Researcher: How does a nanobody grip a mostly helical site where greasy and aromatic side chains lie among charged ones? It has to cover the former without stranding the latter away from water. The target is a helix-turn-helix domain-containing protein from Paenibacillaceae.

Target sequence: MTKKLGQDFVEFMEEANQIPEVKEYLTSFSVVIGDLVMARRLQLGWTQKQLAERADTTQARISQIEAAHEGVKMGTINKVFKALGLSNINPEYREDAAGKQFIGI

Starting nanobody: EVQLVESGGGLVQPGRSLTLSCAASGSPISKLLMGWYRQAPGKQRELVAAIAPHFTNFADSVKGRFTISRDNAKNSIYLQMNSLRPEDTALYYCARLLRVAGGLPYWGQGTQVTVSS

Backbone model:
Amino acid sequence: MTKKLGQDFVEFMEEANQIPEVKEYLTSFSVVIGDLVMARRLQLGWTQKQLAERADTTQARISQIEAAHEGVKMGTINKVFKALGLSNINPEYREDAAGKQFIGI
Amino acid sequence: EVQLVESGGGLVQPGRSLTLSCAASGSPISKLLMGWYRQAPGKQRELVAAIAPHFTNFADSVKGRFTISRDNAKNSIYLQMNSLRPEDTALYYCARLLRVAGGLPYWGQGTQVTVSS
Repeated sequence: MTKKLGQDFVEFMEEANQIPEVKEYLTSFSVVIGDLVMARRLQLGWTQKQLAERADTTQARISQIEAAHEGVKMGTINKVFKALGLSNINPEYREDAAGKQFIGI
Repeated sequence: EVQLVESGGGLVQPGRSLTLSCAASGSPISKLLMGWYRQAPGKQRELVAAIAPHFTNFADSVKGRFTISRDNAKNSIYLQMNSLRPEDTALYYCARLLRVAGGLPYWGQGTQVTVSS
């Protein structure tokens, strides 16, 4: 049975998630943020320049964010996500960082 | 904007080797999840190989025959294809993979590989 394109990617990454260095890379904040910004921008049909104008920043800064550059200030990231229409974030945490479980709010 | 340009395709006999290149411009790709997809006539595109920091993986159909590498100084990735078979005939695309978007890729134009007697 032929797999759908997104299905191929998920299966490809199952092995990667078992390797600690790869898992650390895949969950790093700058990588996750860069992927989120690019994916949402493409969904909206915007160029980097158009996103930069809406976020009151530069195209070069958008390019840095999308390439997972670690030196971008949080103030810039705030403006970018506001322009992209972010309403909520739903993080997931490993249990080993905080003991047994997260008790919420 | 990152632009991806594939090259290195061609006509080769079964059992021979080819190296595909993907040159990226507009932004560094050193920290990105990149890959190669292929599409044979009348078939869906399939992910063939992927590379990220500390990670490579391959489709079962090419494991042991294909390798993938990255050259950060040239901002490029490469697909080394050995022991080529007629079934490897396809248009090969370099892609940036967006993990959070369900793996929807951002594509280059593709380079044709034809394996035939």

Modeller: All structures and outcomes here are computed, with no experimental backing. Numbering runs sequentially along each chain, not by an antibody scheme. Each candidate is made from, and compared with, the baseline, meaning the best design so far.

Researcher: With tyrosine in place of Leu97 and glutamine in place of Arg99, both in CDR3, does the binder lose or gain affinity?

Modeller: It loses predicted affinity. Tyrosine still rests on target Phe9, but glutamine gives up arginine's hydrogen bonds with target Leu26 and Asp35. That may contribute, though neither substitution can be blamed alone.

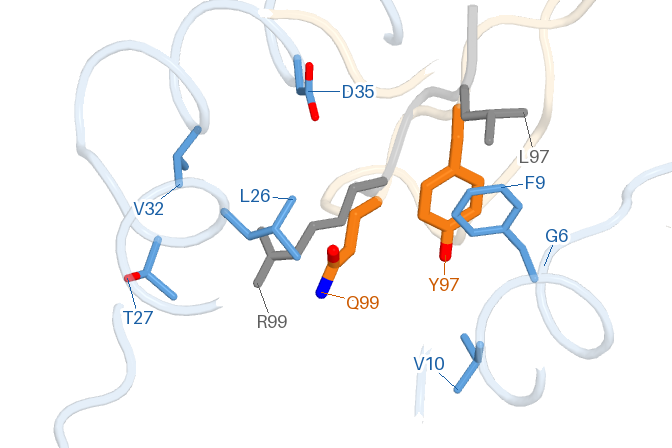
Tyrosine in place of Leu97 and glutamine in place of Arg99, old side chains gray and new orange, with target residues including Phe9, Leu26 and Asp35 in blue. Throughout, dashed lines are the polar contacts of just the one model drawn; a bond that most other predictions lack is treated as absent in the text.

Researcher: Is valine in place of Leu33, in CDR1, favourable for binding?

Modeller: It is predicted to be neutral, so leucine stays. The shorter valine loses packing on target Phe9 and Met13, plus a backbone hydrogen bond to Tyr25. New contacts elsewhere, including binder Phe55 against target Ile19, may compensate.

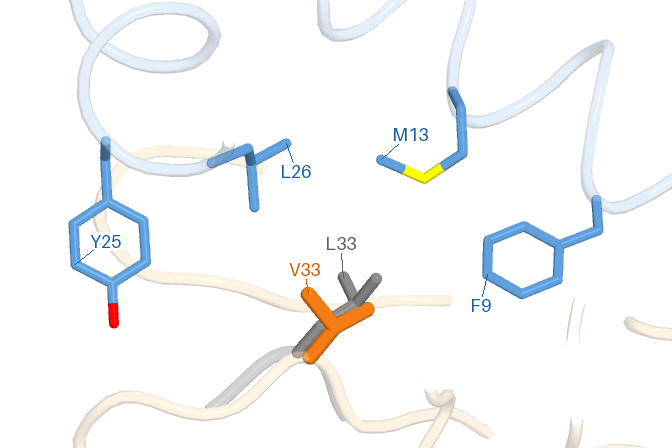
Valine in place of Leu33, with target Phe9, Met13, Tyr25 and Leu26.

Researcher: Is the candidate with proline in place of Arg99 predicted to bind more strongly?

Modeller: Yes, it is, and it becomes the baseline. The hydrogen bonds to target Leu26 and Asp35 go, but the ring lies against both Leu26 and Phe9. A compact nonpolar residue plausibly suits that patch, and may stiffen the loop.

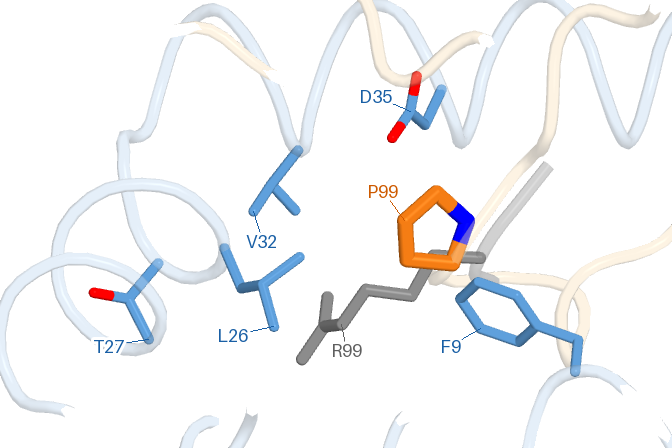
Proline in place of Arg99, with target Phe9, Leu26 and Asp35.

Researcher: Gain, loss or no change from arginine in place of Val100, next along CDR3?

Modeller: A predicted loss. Arginine keeps valine's contacts with target Val32 and Leu36, adding a salt bridge to Asp35 and a hydrogen bond to Leu26's backbone. Binder Phe55 and Leu98 lose some packing, but other residues gain some, so the contacts don't readily explain it.

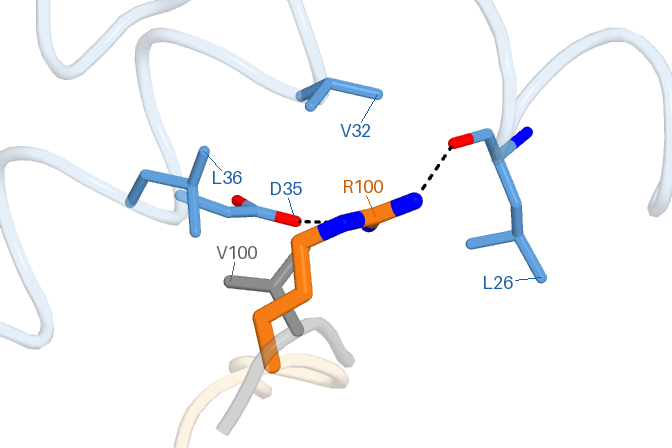
Arginine in place of Val100, with target Leu26, Val32, Asp35 and Leu36.

Researcher: Tighter or looser with threonine in place of Asn57, in CDR2?

Modeller: Looser, as modelled. Both residues touch target Phe12, but only asparagine hydrogen-bonds to its backbone. Losing that bond with nothing in exchange is the likely cost.

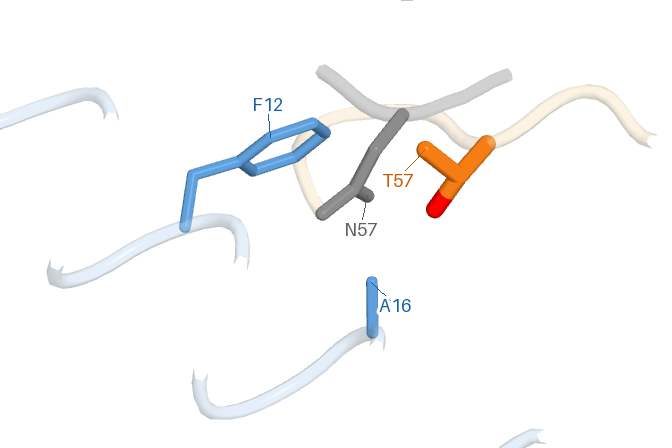
Threonine in place of Asn57, with target Phe12 and Ala16.

Researcher: Does glutamine in place of Leu32, in CDR1, raise or lower affinity?

Modeller: It lowers the computed affinity. Leucine's packing on target Ala67 gives way to a hydrogen bond with that residue's backbone, and binder Lys31 and Ala52 lose packing too. Nonpolar contact seems worth more here than the bond.

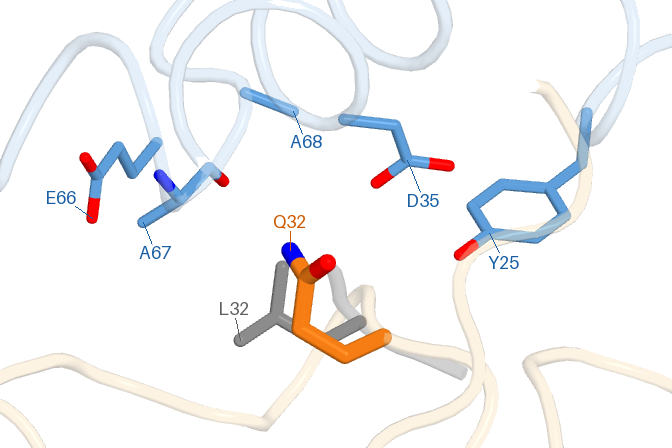
Glutamine in place of Leu32, with target Tyr25, Ala67 and Ala68.

Researcher: Is serine in place of Asn57 a favourable substitution?

Modeller: Neither favourable nor harmful in the prediction, and it isn't kept. Serine stays against target Phe12 and loses the bond to its backbone, as threonine does. Its hydroxyl, however, finds target Glu15, which may repay the loss.

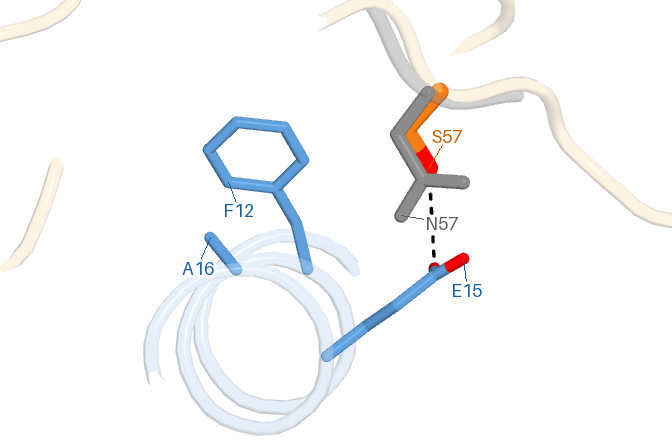
Serine in place of Asn57, with target Phe12, Glu15 and Ala16.

Researcher: Is binding expected to be stronger with arginine in place of Asn57?

Modeller: No, it appears comparable, so asparagine remains. The bond to target Phe12 again disappears, but the long side chain lies across both Phe12 and Ala16. This position seems to tolerate losing the bond when another contact replaces it.

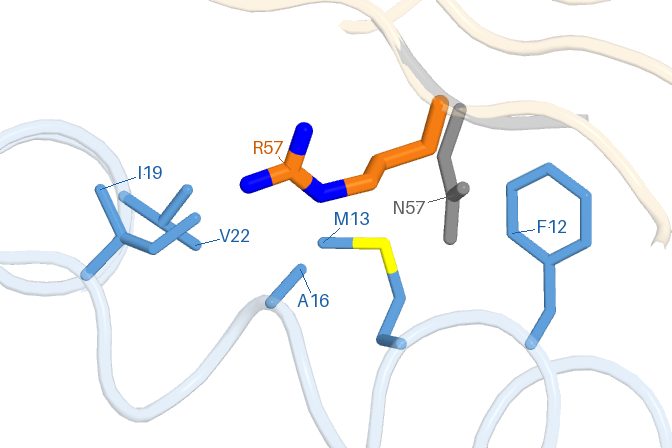
Arginine in place of Asn57, with target Phe12, Met13 and Ala16.

Researcher: Gain, loss or no change from isoleucine in place of Ala101, in CDR3?

Modeller: A computed loss. Isoleucine settles against target Ala39, which alanine only grazes, but binder Leu33 loses its hydrogen bond to target Tyr25, and binder Leu47 and Ala52 lose packing. The extra bulk may disturb the fit elsewhere.

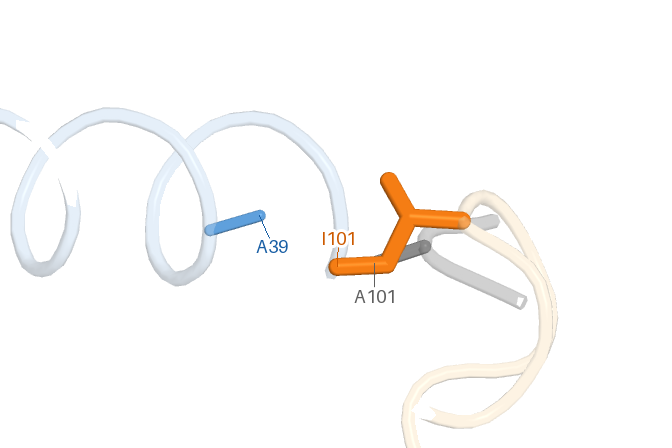
Isoleucine in place of Ala101, with target Ala39.

Researcher: Tighter or looser with tyrosine in place of Gly26, in CDR1?

Modeller: Neither, by prediction, and glycine stays. Both bond to target Ser63 through their own backbone, and the ring adds no contact, which may be why it matters little.

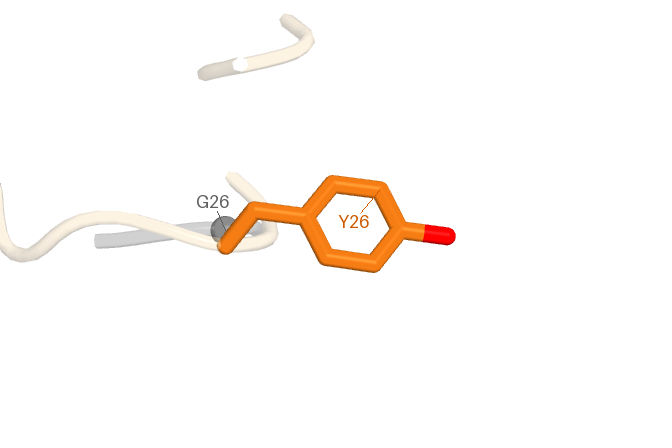
Tyrosine in place of Gly26, with no target residue near enough to be drawn.

Researcher: Does the binder lose or gain affinity with asparagine in place of Leu32?

Modeller: It loses a great deal of predicted affinity. Like glutamine, asparagine swaps packing on target Ala67 for a bond to its backbone. Here the binder also shifts, and its Leu33 and Leu47 come away from target Phe9. Both amides thus point to a need for a hydrophobic side chain.

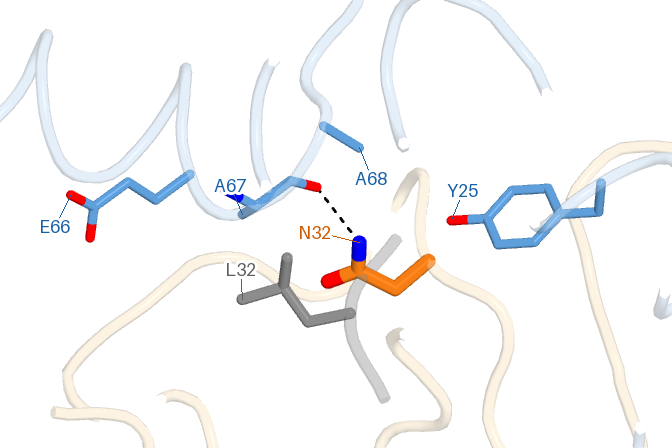
Asparagine in place of Leu32, with target Tyr25, Glu66, Ala67 and Ala68.

Researcher: Is asparagine in place of Arg96, in CDR3, favourable?

Modeller: No, it is predicted to be highly unfavourable. Arginine forms a salt bridge with target Asp35, leans on Met38 and bonds to Glu66's backbone. With asparagine, the binder cannot be placed reliably at all. A short, neutral side chain presumably cannot span those partners.

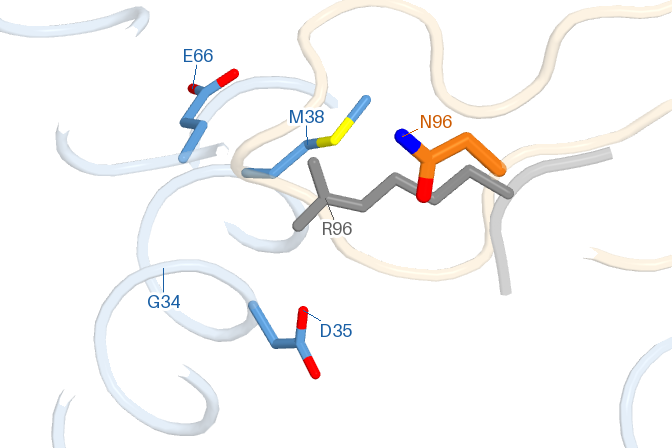
Asparagine in place of Arg96, overlaid on the baseline's pose, with target Asp35, Met38 and Glu66.

Researcher: Do glycine in place of Leu97 and isoleucine in place of Leu98 strengthen predicted binding?

Modeller: No, it appears weaker. Glycine hardly reaches target Phe9, which leucine covers, while isoleucine keeps target Asp35 and Met38 but loses Ala39. Thinner hydrophobic packing is a plausible cause, though each substitution's share is unknown.

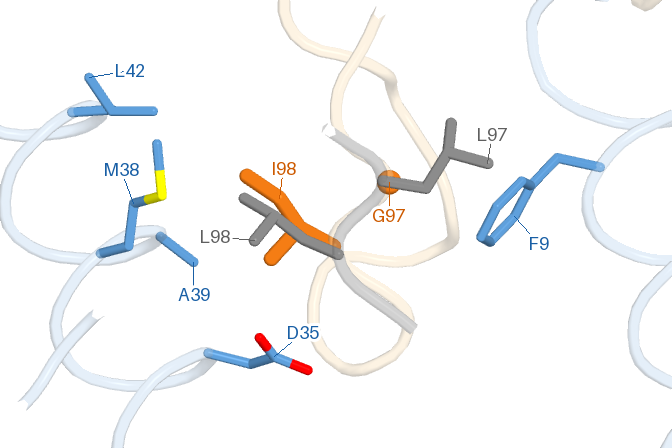
Glycine in place of Leu97 and isoleucine in place of Leu98, with target Phe9, Asp35, Met38 and Ala39.

Researcher: Gain, loss or no change from proline in place of Gly102, in CDR3?

Modeller: A predicted gain, making this the baseline. Glycine only brushes target Gly6, Phe9 and Val10, whereas proline fits against them, and binder Lys31 gains a bond to the backbone of target Ala68. The ring probably fills nonpolar space while restraining a flexible loop.

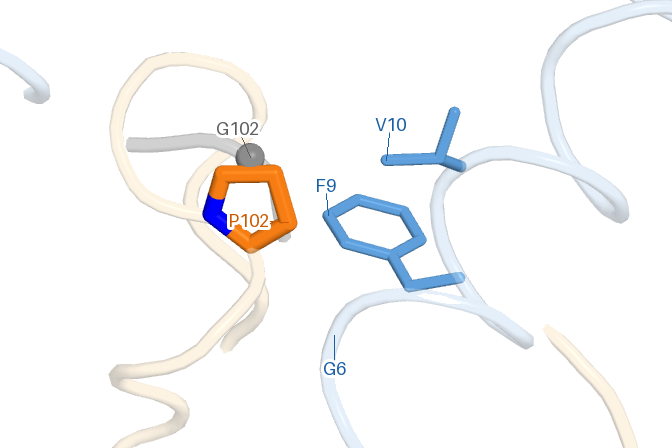
Proline in place of Gly102, with target Gly6, Phe9 and Val10.

Researcher: Tighter or looser with arginine in place of Pro99 and threonine in place of Val100?

Modeller: Tighter, as modelled, and both enter the baseline. Arginine gives up target Phe9, keeps Leu26 and restores a backbone bond to Asp35. Threonine, similar in shape to valine, retains packing on target Asp35 and Leu36 while bonding to Asp35 through both backbone and hydroxyl. Binder Arg96 loses its salt bridge there, so the new donors may satisfy that carboxylate instead. The credit belongs to the pair.

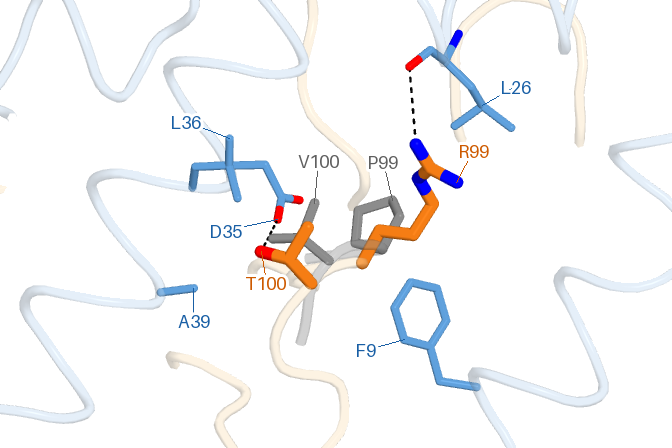
Arginine in place of Pro99 and threonine in place of Val100, with target Phe9, Leu26, Asp35 and Leu36.

Researcher: Does affinity rise or fall with leucine in place of Gly26 and, in CDR2, serine in place of Ala52?

Modeller: Predicted affinity falls. Serine makes fuller contact with target Tyr25 than alanine does, but leucine loses the backbone bond to target Ser63. Tyrosine at that position keeps the bond and is neutral, so its loss may matter, though serine could contribute too.

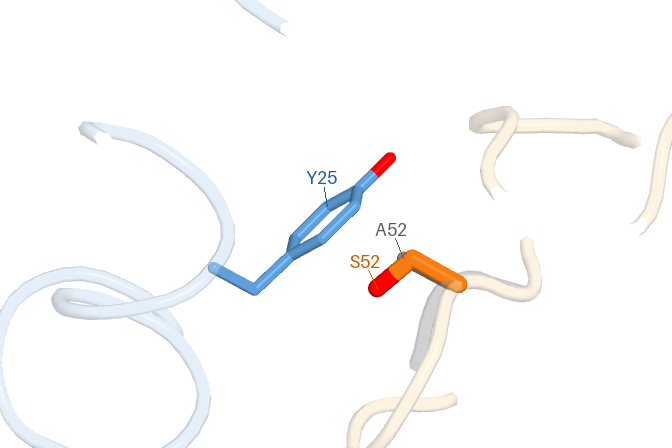
Serine in place of Ala52, with target Tyr25.

Researcher: Is methionine in place of Leu98 favourable?

Modeller: No, the prediction is unfavourable. Methionine meets target Asp35, Met38 and Ala39 just as leucine does, so local contacts offer no explanation. Farther off, binder Arg96 regains its salt bridge, while binder Phe55 parts from target Glu15 and Ile19.

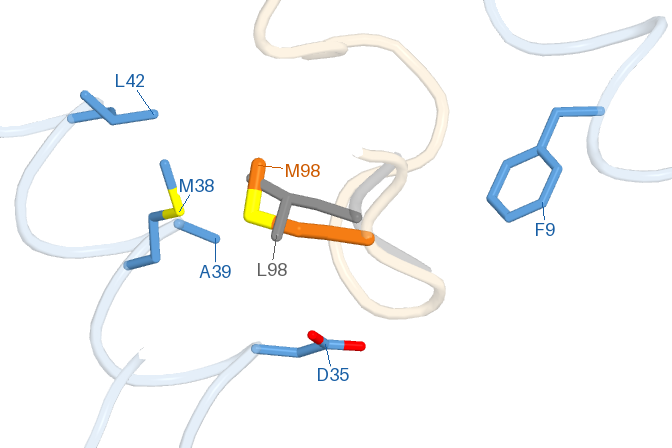
Methionine in place of Leu98, with target Asp35, Met38 and Ala39.

Researcher: Is the candidate with tryptophan in place of Pro105, in CDR3, predicted to bind more strongly?

Modeller: No, it is expected to bind far more weakly. Proline sits against target Leu5, whereas tryptophan finds no lasting contact, and binder Lys31 and Phe55 lose interactions too. The large ring may not fit, or the loop may depend on proline's shape.

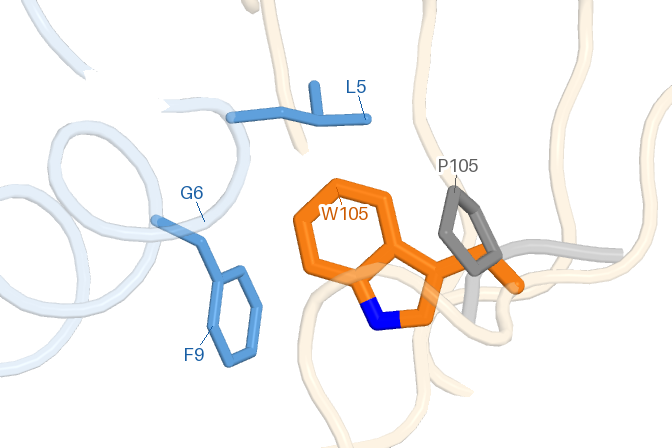
Tryptophan in place of Pro105, with target Leu5, Gly6 and Phe9.

Researcher: Gain, loss or no change from glycine in place of His54 and serine in place of Asn57, both in CDR2?

Modeller: A predicted loss. Glycine forfeits histidine's packing on target Glu21, while serine again trades the bond to target Phe12 for one to Glu15. Binder Leu33 and Thr100 also lose backbone bonds. Serine alone is neutral on an earlier baseline, which suggests, without proving, that glycine is responsible.

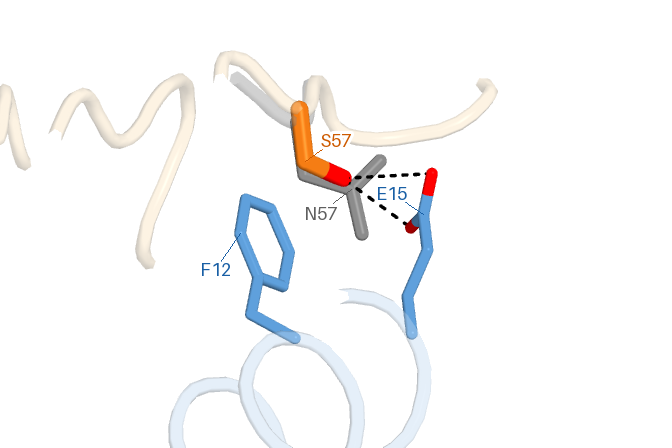
Serine in place of Asn57, with target Phe12 and Glu15.

Researcher: Which candidate ranks highest overall?

Modeller: The one carrying Arg99, Thr100 and Pro102. Since arginine is the starting residue, the net substitutions are threonine in place of Val100 and proline in place of Gly102. It ranks far above the start, with a confidently predicted interface.

Its sequence: EVQLVESGGGLVQPGRSLTLSCAASGSPISKLLMGWYRQAPGKQRELVAAIAPHFTNFADSVKGRFTISRDNAKNSIYLQMNSLRPEDTALYYCARLLRTAPGLPYWGQGTQVTVSS

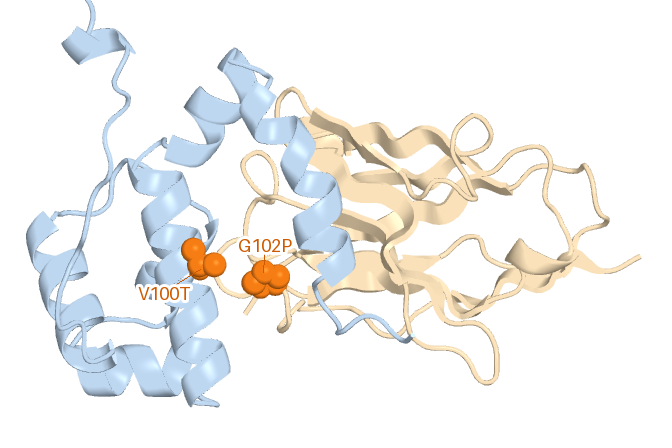
The whole final complex, target pale blue and binder pale orange, with side chains that differ from the start as orange spheres.

Researcher: What does this target want from a binder?

Modeller: The predictions favour a CDR3 that combines close nonpolar packing with well-placed hydrogen bond donors. Binder Leu97 covers target Phe9, binder Leu98 lies on target Met38 and Ala39, and the prolines at 102 and 105 meet the stretch from target Leu5 to Val10. Target Asp35 takes bonds from the binder's backbone at 99 and 100 and from threonine's hydroxyl, although proline at 99 is preferred when valine follows it. Binder Arg96 supplies the reach to target Met38 and Glu66.

Outside that loop, they favour a hydrophobic binder residue at 32, a backbone bond from 26, probably histidine's packing at 54, and a residue at 57 that does more than touch target Phe12. They disfavour amides at 32, a short neutral replacement for Arg96, bulky replacements at 100, 101 or 105, and exchanging the leucines at 97 and 98. An added contact, even a salt bridge, needs to be judged by how the whole interface fares.